Interviewer: The target is an Hpt domain-containing protein from Gammaproteobacteria: MNNIDMRALDQLQELIGGDKETLHELIATFLEEGTDIVADMQTALPDSDVDLLRRSAHSLKSSAQDFGAVKLSSLCAALESRCRTEWPDEAAEQVSMVAESFESARDSLSSYLSNNSSE

The starting minibinder has 93 residues: RRRRRDDDDDEARKRSLLAFLLRRLRDVDSDDSDDLVREVRRIDDVDDQFERVFDFIERYLRRNRRLSRFERIRFKFLAKIVAFYLRRRRRRR

Predicted structure:
């Protein structure tokens, strides 16, 4: 709850004409694709692939912002910034923090879907 | 006249959604996306703008084998939004 800014979900729903089913589809898409992005970050670690890590952080930062996952977006922004100059010190710990924040956001958004799917 | 106010509200929502889509396309940081954004801004009809965006995304995903995985994920996300818009528009017909 505290890790999701509900105003962001309300604004997105308003942009799509108040369509609840479309909002739920977009949330589900975010959760599926975010899982893949976090996996890409983890894949970047053994190869020290700074471009993959930077681009993955950029993508998740943007998507997280759209769905109100503010802490996740902030962690991704910090990781992206660190990847601009060199391979980040303690990259594995930073990716772990992103993964934990994504799982927290996933739990909150999944609860949102369950609570708002009753007909 | 009342019908015009309702049409103006729908138009404003459509333009806000298009602005959201175009902003996200530019985050991809590719020359083709920047060219698309410029082209779309020259189209007068907002429904034609959405059609152009959808066509671009579909063709980009099909033809461009050099996309990184996260670029492909982002384009698929945007395509879902445009497809939902186009589906709703056609139901009104």
């Amino acid at each position: 709850m505290n890790n999701i800014d509900m105003r962001a979900l309300d604004q997105l729903q308003e942009l799509i004409g108040g369509d609840k089913e479309t909002l739920h589809e977009l949330i589900a898409t975010f959760l599926e694709e975010g899982t893949d992005i976090v996996a890409d970050m983890q894949t970047a670690l053994p190869d020290s692939d700074v471009d993959l890590l930077r681009r993955s952080a950029h993508s998740l930062k943007s998507s997280a912002q759209d769905f109100g996952a503010v802490k996740l977006s902030s962690l991704c922004a910090a990781l992206e910034s660190r990847c601009r100059t060199e391979w980040p010190d303690e990259a594995a710990e930073q990716v772990s923090m992103v993964a934990e924040s994504f799982e927290s956001a996933r739990d909150s958004l999944s609860s949102y879907l369950s609570n708002n799917s009753s007909e | 006249r009342r019908r015009r106010r309702d049409d103006d509200d729908d138009e404003a929502r459509k333009r806000s959604l298009l602005a959201f889509l175009l902003r996200r396309l530019r985050d991809v940081d590719s020359d083709d996306s920047d060219d698309l954004v410029r082209e779309v801004r020259r189209i007068d009809d907002v429904d034609d703008q959405f059609e152009r965006v959808f066509d671009f995304i579909e063709r980009y995903l099909r033809r461009n084998r050099r996309l990184s995985r996260f670029e492909r994920i982002r384009f698929k996300f945007l395509a879902k939004i445009v497809a939902f818009y186009l589906r709703r528009r056609r139901r009104r017909r």

Where do they meet?

Designer: On a mostly helical site. Binder helix 1 lies against target Leu15, Ser62 and Asp66, helix 4 against Leu26, Thr29 and Glu33, and the loop before helix 4 against Asp40 and Arg55. All structures here are computed, so every binding effect is a prediction, not a measurement.

Interviewer: In helix 4, binder Arg74 hydrogen-bonds to target His58. Which way does arginine 74 to histidine push binding?

Designer: Upward, by prediction, making this the running best. The histidine has no stable contact, but binder Arg24 gains a hydrogen bond to target Ser63, so the benefit may be indirect.

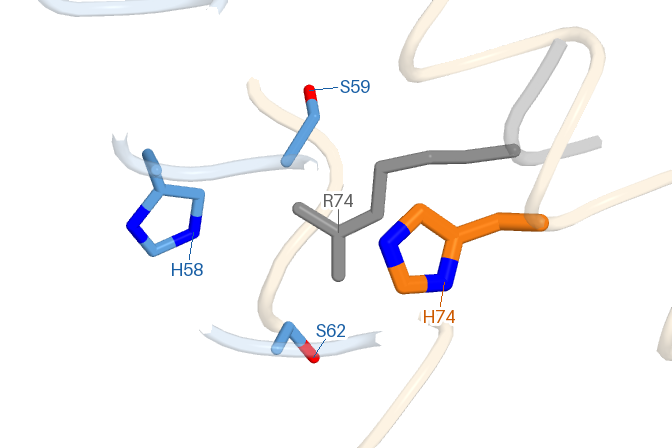
Arginine 74 to histidine, old side chain gray and new orange, with target His58, Ser59 and Ser62 in blue. Here and below, any dashes link polar atoms that lie close in one sampled model; the text follows the consensus of the predictions, so the two can differ.

Interviewer: Binder Phe77 rests against target Leu26 and Phe67, and binder Lys80 against Glu25, Leu26 and Thr29. What happens with phenylalanine 77 to leucine plus lysine 80 to methionine?

Designer: Predicted binding falls sharply. No reliable bound structure emerges, so contacts cannot explain why.

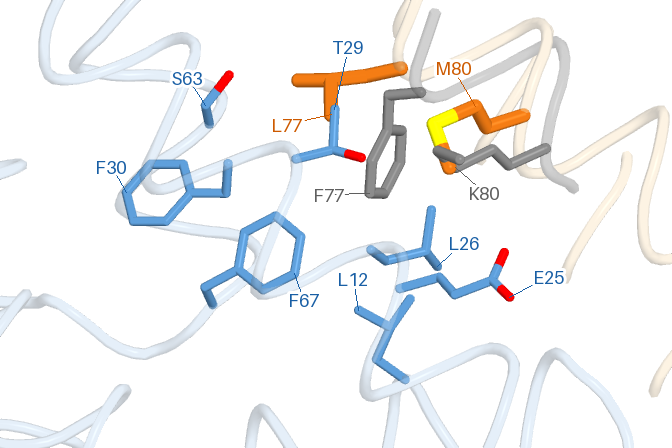
Phenylalanine 77 to leucine and lysine 80 to methionine, near target Leu26, Thr29 and Phe67.

Interviewer: Further along helix 4, Phe84 touches target Ile16, Asp19 and Thr22. If built, would phenylalanine 84 to histidine beat the running best?

Designer: Probably not; it is expected to fall short. Histidine hydrogen-bonds to Asp19 and Thr22 but leaves Ile16, and those bonds may not repay the lost hydrophobic contact.

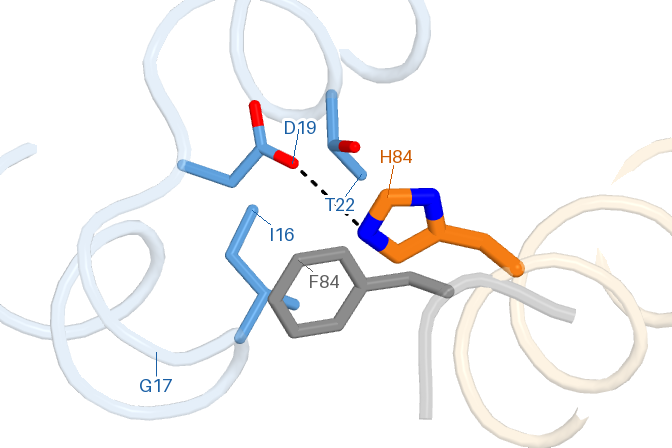
Phenylalanine 84 to histidine, near target Ile16, Asp19 and Thr22.

Interviewer: In helix 1, Ser16 grazes target Leu15, while Arg24 bonds to target Ser63 and Asp66. Do serine 16 to tyrosine and arginine 24 to glutamine leave predicted affinity intact?

Designer: No, predicted affinity drops steeply, with no dependable pose. Glutamine cannot keep the Asp66 salt bridge, though tyrosine's bulk could also matter.

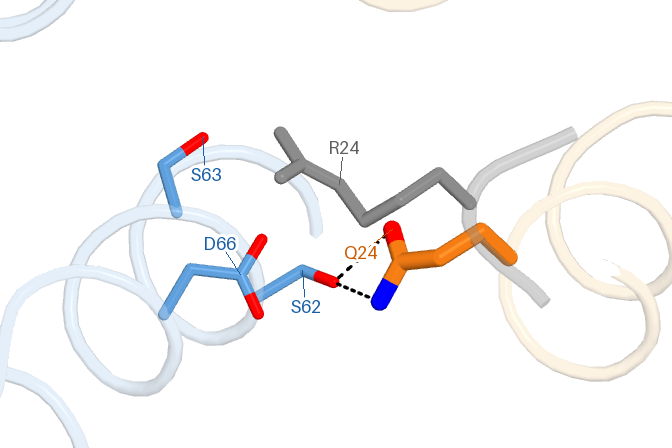
Arginine 24 to glutamine, near target Ser63 and Asp66.

Interviewer: Before I order arginine 24 to lysine with lysine 80 to isoleucine, does changing those contacts around target Asp66 and Leu26 hurt?

Designer: No, it is predicted to help, and both swaps carry forward. Lysine keeps the salt bridge and hydrogen-bonds to target Ser62. Isoleucine still covers Glu25, Leu26 and Thr29, perhaps suiting the leucine better without a charge. Neither swap earns the credit alone.

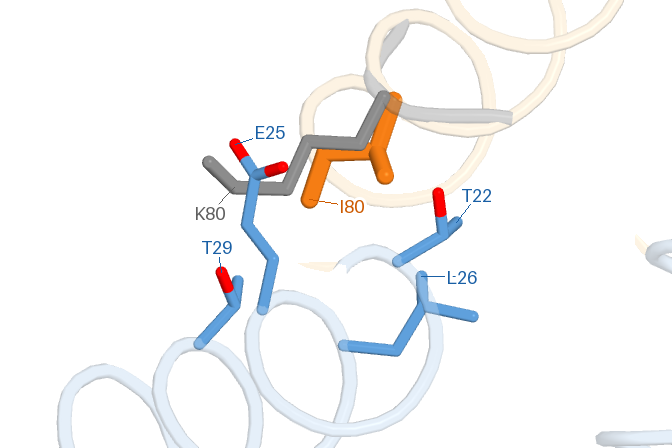
Lysine 80 to isoleucine, near target Glu25, Leu26 and Thr29.

Interviewer: Binder Leu17 meets target Leu15, and the binder's loop residue Arg69 pairs with target Asp40. Going by predicted binding, is leucine 17 to phenylalanine plus arginine 69 to methionine worth synthesizing?

Designer: No, it is predicted to bind worse. Phenylalanine only skims Leu15. Methionine touches target Asp40 and Leu52 but forfeits the salt bridge, a plausible cost.

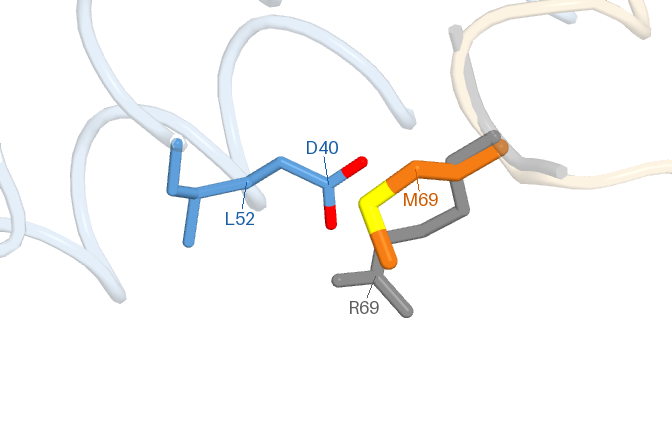
Arginine 69 to methionine, near target Asp40 and Leu52.

Interviewer: Take leucine 17 to alanine, lysine 24 to alanine and arginine 69 to histidine, at the contacts with target Leu15, Asp66 and Asp40. Which way does binding go?

Designer: Downward, in the prediction. The alanines touch little, and histidine hydrogen-bonds to Asp40. Giving up salt bridges to both aspartates probably contributes.

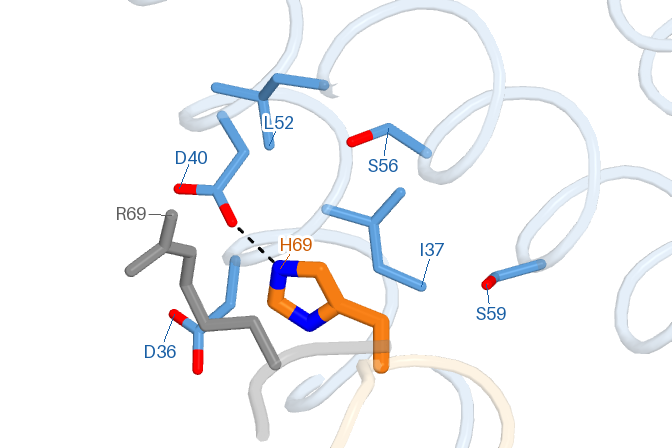
Arginine 69 to histidine, near target Ile37 and Asp40.

Interviewer: Binder Asp27 hydrogen-bonds to target Ser62 and, through its backbone, His58. Binder Ile80 covers target Leu26. What happens with aspartate 27 to proline and isoleucine 80 to leucine?

Designer: Modelled binding plunges, and no trustworthy pose remains. Proline may distort helix 1, but this design doesn't separate the swaps.

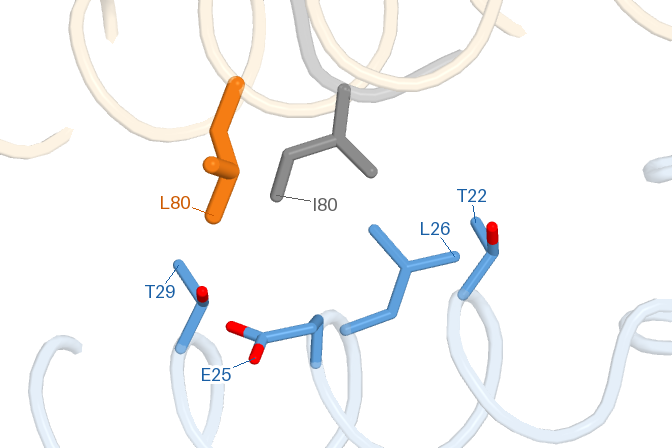
Isoleucine 80 to leucine, near target Glu25, Leu26 and Thr29.

Interviewer: Binder Ser16 brushes target Leu15, binder Ser30 has no regular partner, and binder Phe84 touches target Ile16, Asp19 and Thr22. Would serine 16 to arginine, serine 30 to asparagine and phenylalanine 84 to histidine beat the running best?

Designer: By prediction, yes, and all three are kept. Arginine forms a salt bridge with target Glu14, while asparagine stays unengaged. Histidine now holds on to Ile16, hydrogen-bonding to its backbone and to Thr22. Since that swap alone fares worse in an earlier design, its value seems to depend on context.

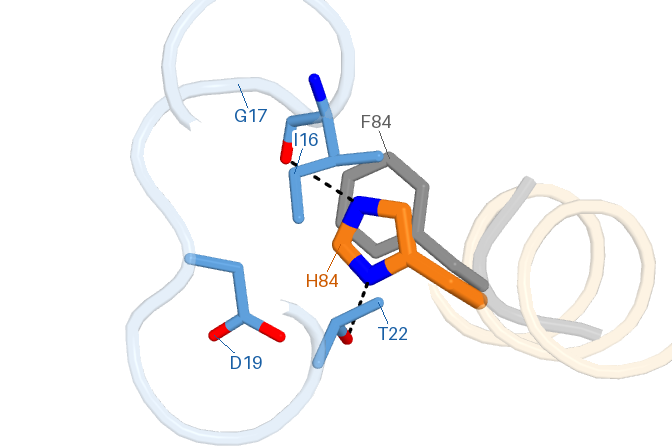
Phenylalanine 84 to histidine, beside target Ile16, Gly17, Asp19 and Thr22.

Interviewer: Binder Arg13 also pairs with target Glu14, and binder Asp29, in a loop, grazes target His58. Does modelled affinity survive arginine 13 to histidine with aspartate 29 to alanine?

Designer: No, computed affinity drops heavily. Histidine hydrogen-bonds to target Leu15's backbone, and alanine finds no partner. The Glu14 bridge goes, as does binder Arg23's bridge to target Asp66, suggesting a loosened helix 1.

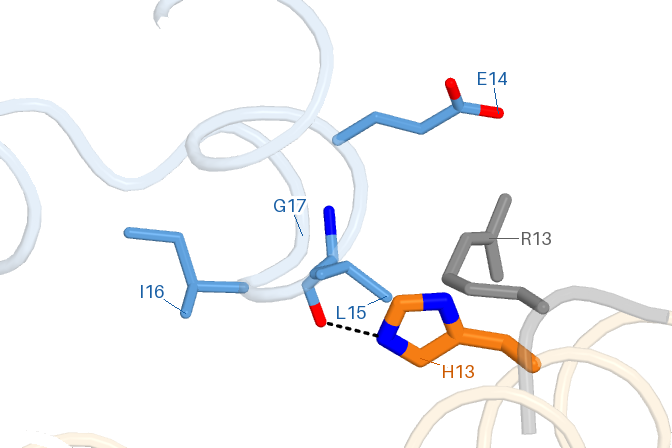
Arginine 13 to histidine, near target Glu14 and Leu15.

Interviewer: Binder Asp27 bonds to target Ser62, binder Ile73 nestles among target Phe30, Glu33, Ile37 and Ser63, and binder Arg87 skims target Thr22. Before I order them, do aspartate 27 to serine, isoleucine 73 to histidine and arginine 87 to serine hurt?

Designer: Yes, modelled binding suffers badly. Histidine hydrogen-bonds to Ser63 but leaves Phe30, and the serines lose Ser62 and Thr22. A polar ring may sit poorly in that partly hydrophobic spot.

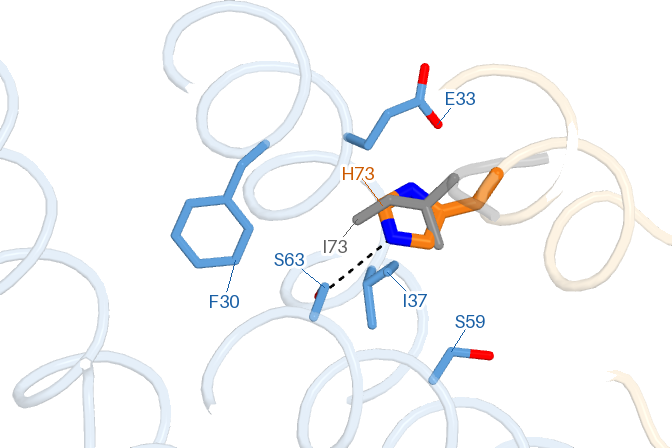
Isoleucine 73 to histidine, near target Phe30, Ile37 and Ser63.

Interviewer: Binder Leu17 and Asp29 lightly touch target Leu15 and His58, while binder Arg72 bridges to target Glu33 and Asp36. Is a design with leucine 17 to methionine, aspartate 29 to leucine and arginine 72 to glycine worth making?

Designer: No, it is expected to bind much worse. Methionine settles against Leu15, but the other two make no lasting contact. Glycine removes the salt bridges and may destabilize helix 4.

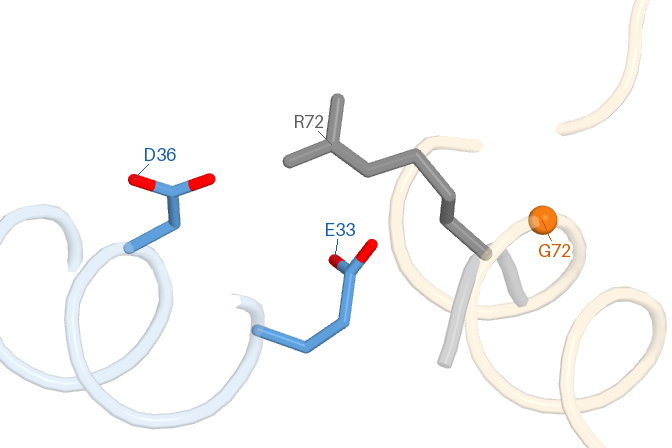
Arginine 72 to glycine, near target Glu33 and Asp36.

Interviewer: Binder Arg16 pairs with target Glu14, binder Leu17 grazes target Leu15, and binder Phe70, in the loop, lies against target Leu52 and Arg55. Where do arginine 16 to leucine, leucine 17 to asparagine and phenylalanine 70 to arginine push binding?

Designer: Far downward, by prediction. Asparagine contacts Leu15, but leucine abandons Glu14 and the new arginine sits beside Arg55. Repulsion between those positive charges likely adds to the loss.

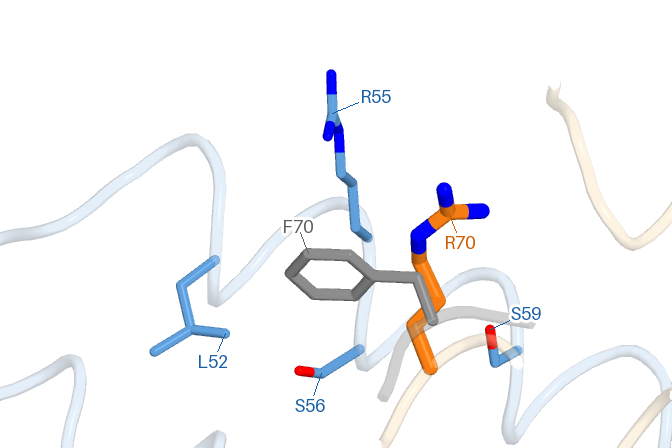
Phenylalanine 70 to arginine, near target Leu52 and Arg55.

Interviewer: Binder Phe77 now spans target Leu26, Thr29, Phe30, Ser63 and Phe67. What happens with phenylalanine 77 to threonine, plus phenylalanine 70 to alanine at that Leu52 contact?

Designer: Computed binding stays about level, so the running best stands. Alanine keeps a backbone hydrogen bond to target Ser59, and threonine hardly reaches Leu26. The contacts don't explain why so much packing is dispensable.

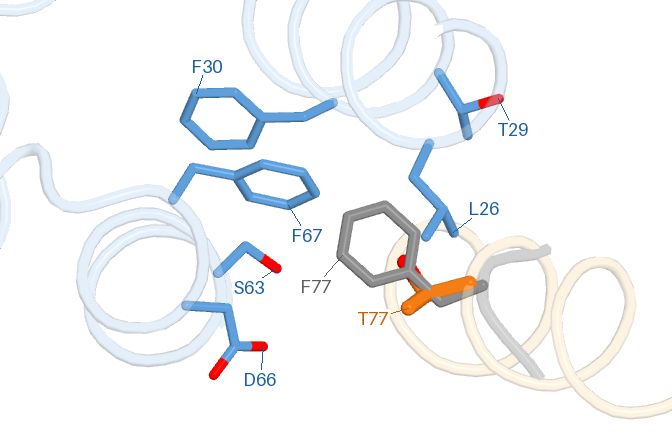
Phenylalanine 77 to threonine, near target Leu26, Phe30 and Phe67.

Interviewer: Binder Lys24 bonds to target Ser62, Ser63 and Asp66, and binder Asp27 to His58 and Ser62. Would lysine 24 to isoleucine with aspartate 27 to tryptophan outdo the running best?

Designer: Probably not; it is predicted to bind worse. Tryptophan spreads over target His58, Lys61 and Ser62, while isoleucine disengages. The added packing apparently cannot replace the side chains' polar bonds.

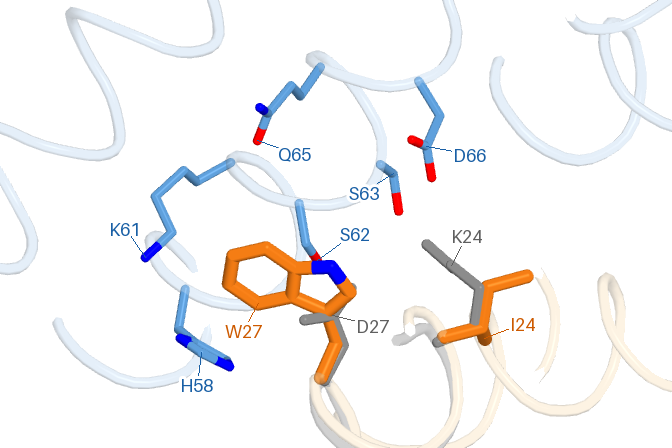
Aspartate 27 to tryptophan and lysine 24 to isoleucine, near target His58, Ser62 and Asp66.

Interviewer: Binder Arg23 pairs with target Asp66, and binder Phe70 still meets target Leu52 and Arg55. Do arginine 23 to glutamate and phenylalanine 70 to tyrosine leave computed affinity intact?

Designer: Yes, predicted affinity holds, though neither swap is kept. Tyrosine reproduces phenylalanine's contacts. Glutamate loses the bridge, perhaps tolerably because binder Lys24 still engages Asp66.

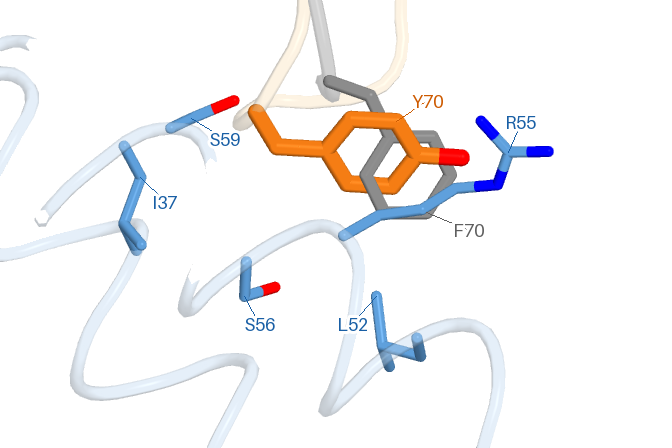
Phenylalanine 70 to tyrosine, near target Leu52, Arg55 and Ser59.

Interviewer: Consider arginine 16 to leucine, aspartate 29 to serine and phenylalanine 77 to leucine, where the binder meets target Glu14, His58 and the Leu26 patch. Before they go on the order sheet, do they hurt?

Designer: Yes, binding is expected to suffer. Binder Leu16 only brushes target Leu15, serine is unengaged, and binder Leu77 loses target Phe30 and Ser63. An earlier design tolerates threonine at 77, so the missing Glu14 bridge is a reasonable suspect, though unproven.

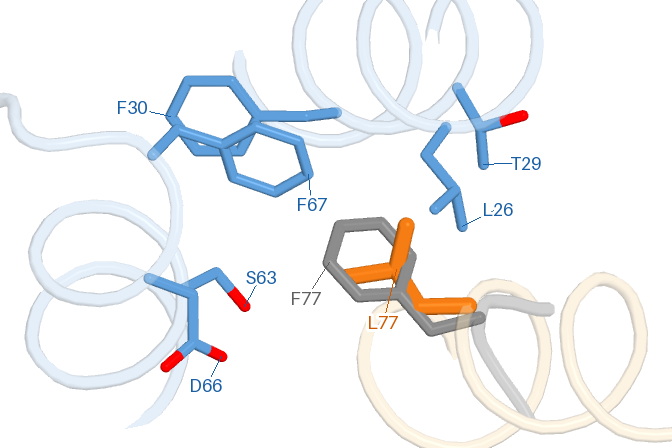
Phenylalanine 77 to leucine, near target Leu26, Thr29 and Phe67.

Interviewer: Which design is best overall?

Designer: The one carrying Arg16, Lys24, Asn30, His74, Ile80 and His84, predicted to bind far better than the start, with a confidently modelled interface: RRRRRDDDDDEARKRRLLAFLLRKLRDVDNDDSDDLVREVRRIDDVDDQFERVFDFIERYLRRNRRLSRFERIHFKFLAIIVAHYLRRRRRRR

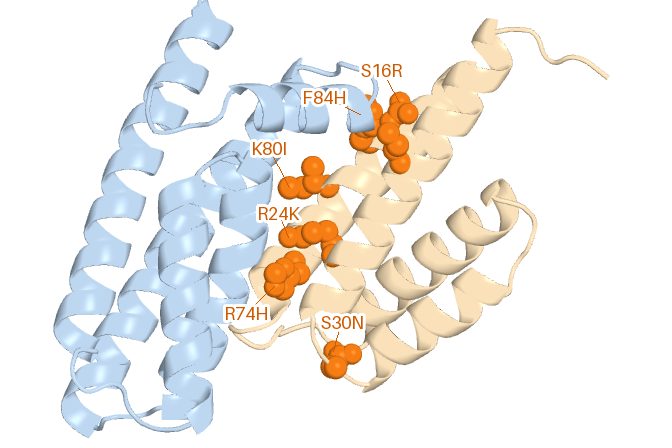
The final complex, target pale blue and binder pale orange, with changed side chains as orange spheres.

Interviewer: So what does this target want?

Designer: The predictions favor positive charges facing its acidic residues: binder Arg13 and Arg16 at target Glu14, Lys24 at target Asp66, Arg69 at target Asp40, and Arg72 and Lys76 at target Glu33.

Between them, they favor hydrophobic packing, with binder Phe20 on target Leu12 and Leu15, Ile73 on target Phe30 and Ile37, and Ile80 and Ile81 on target Leu26. Binder Asp27 and His84 supply hydrogen bonds, though histidine at 84 fares well only alongside other swaps. The binder's rings at 70 and 77 can shrink together with little predicted effect.

Most swaps come in groups, so individual blame is tentative. Still, the predictions discourage uncharged replacements at binder positions 13, 16, 24, 69 and 72, a positive charge beside target Arg55, a polar ring at 73, and proline or glycine in the contacting helices.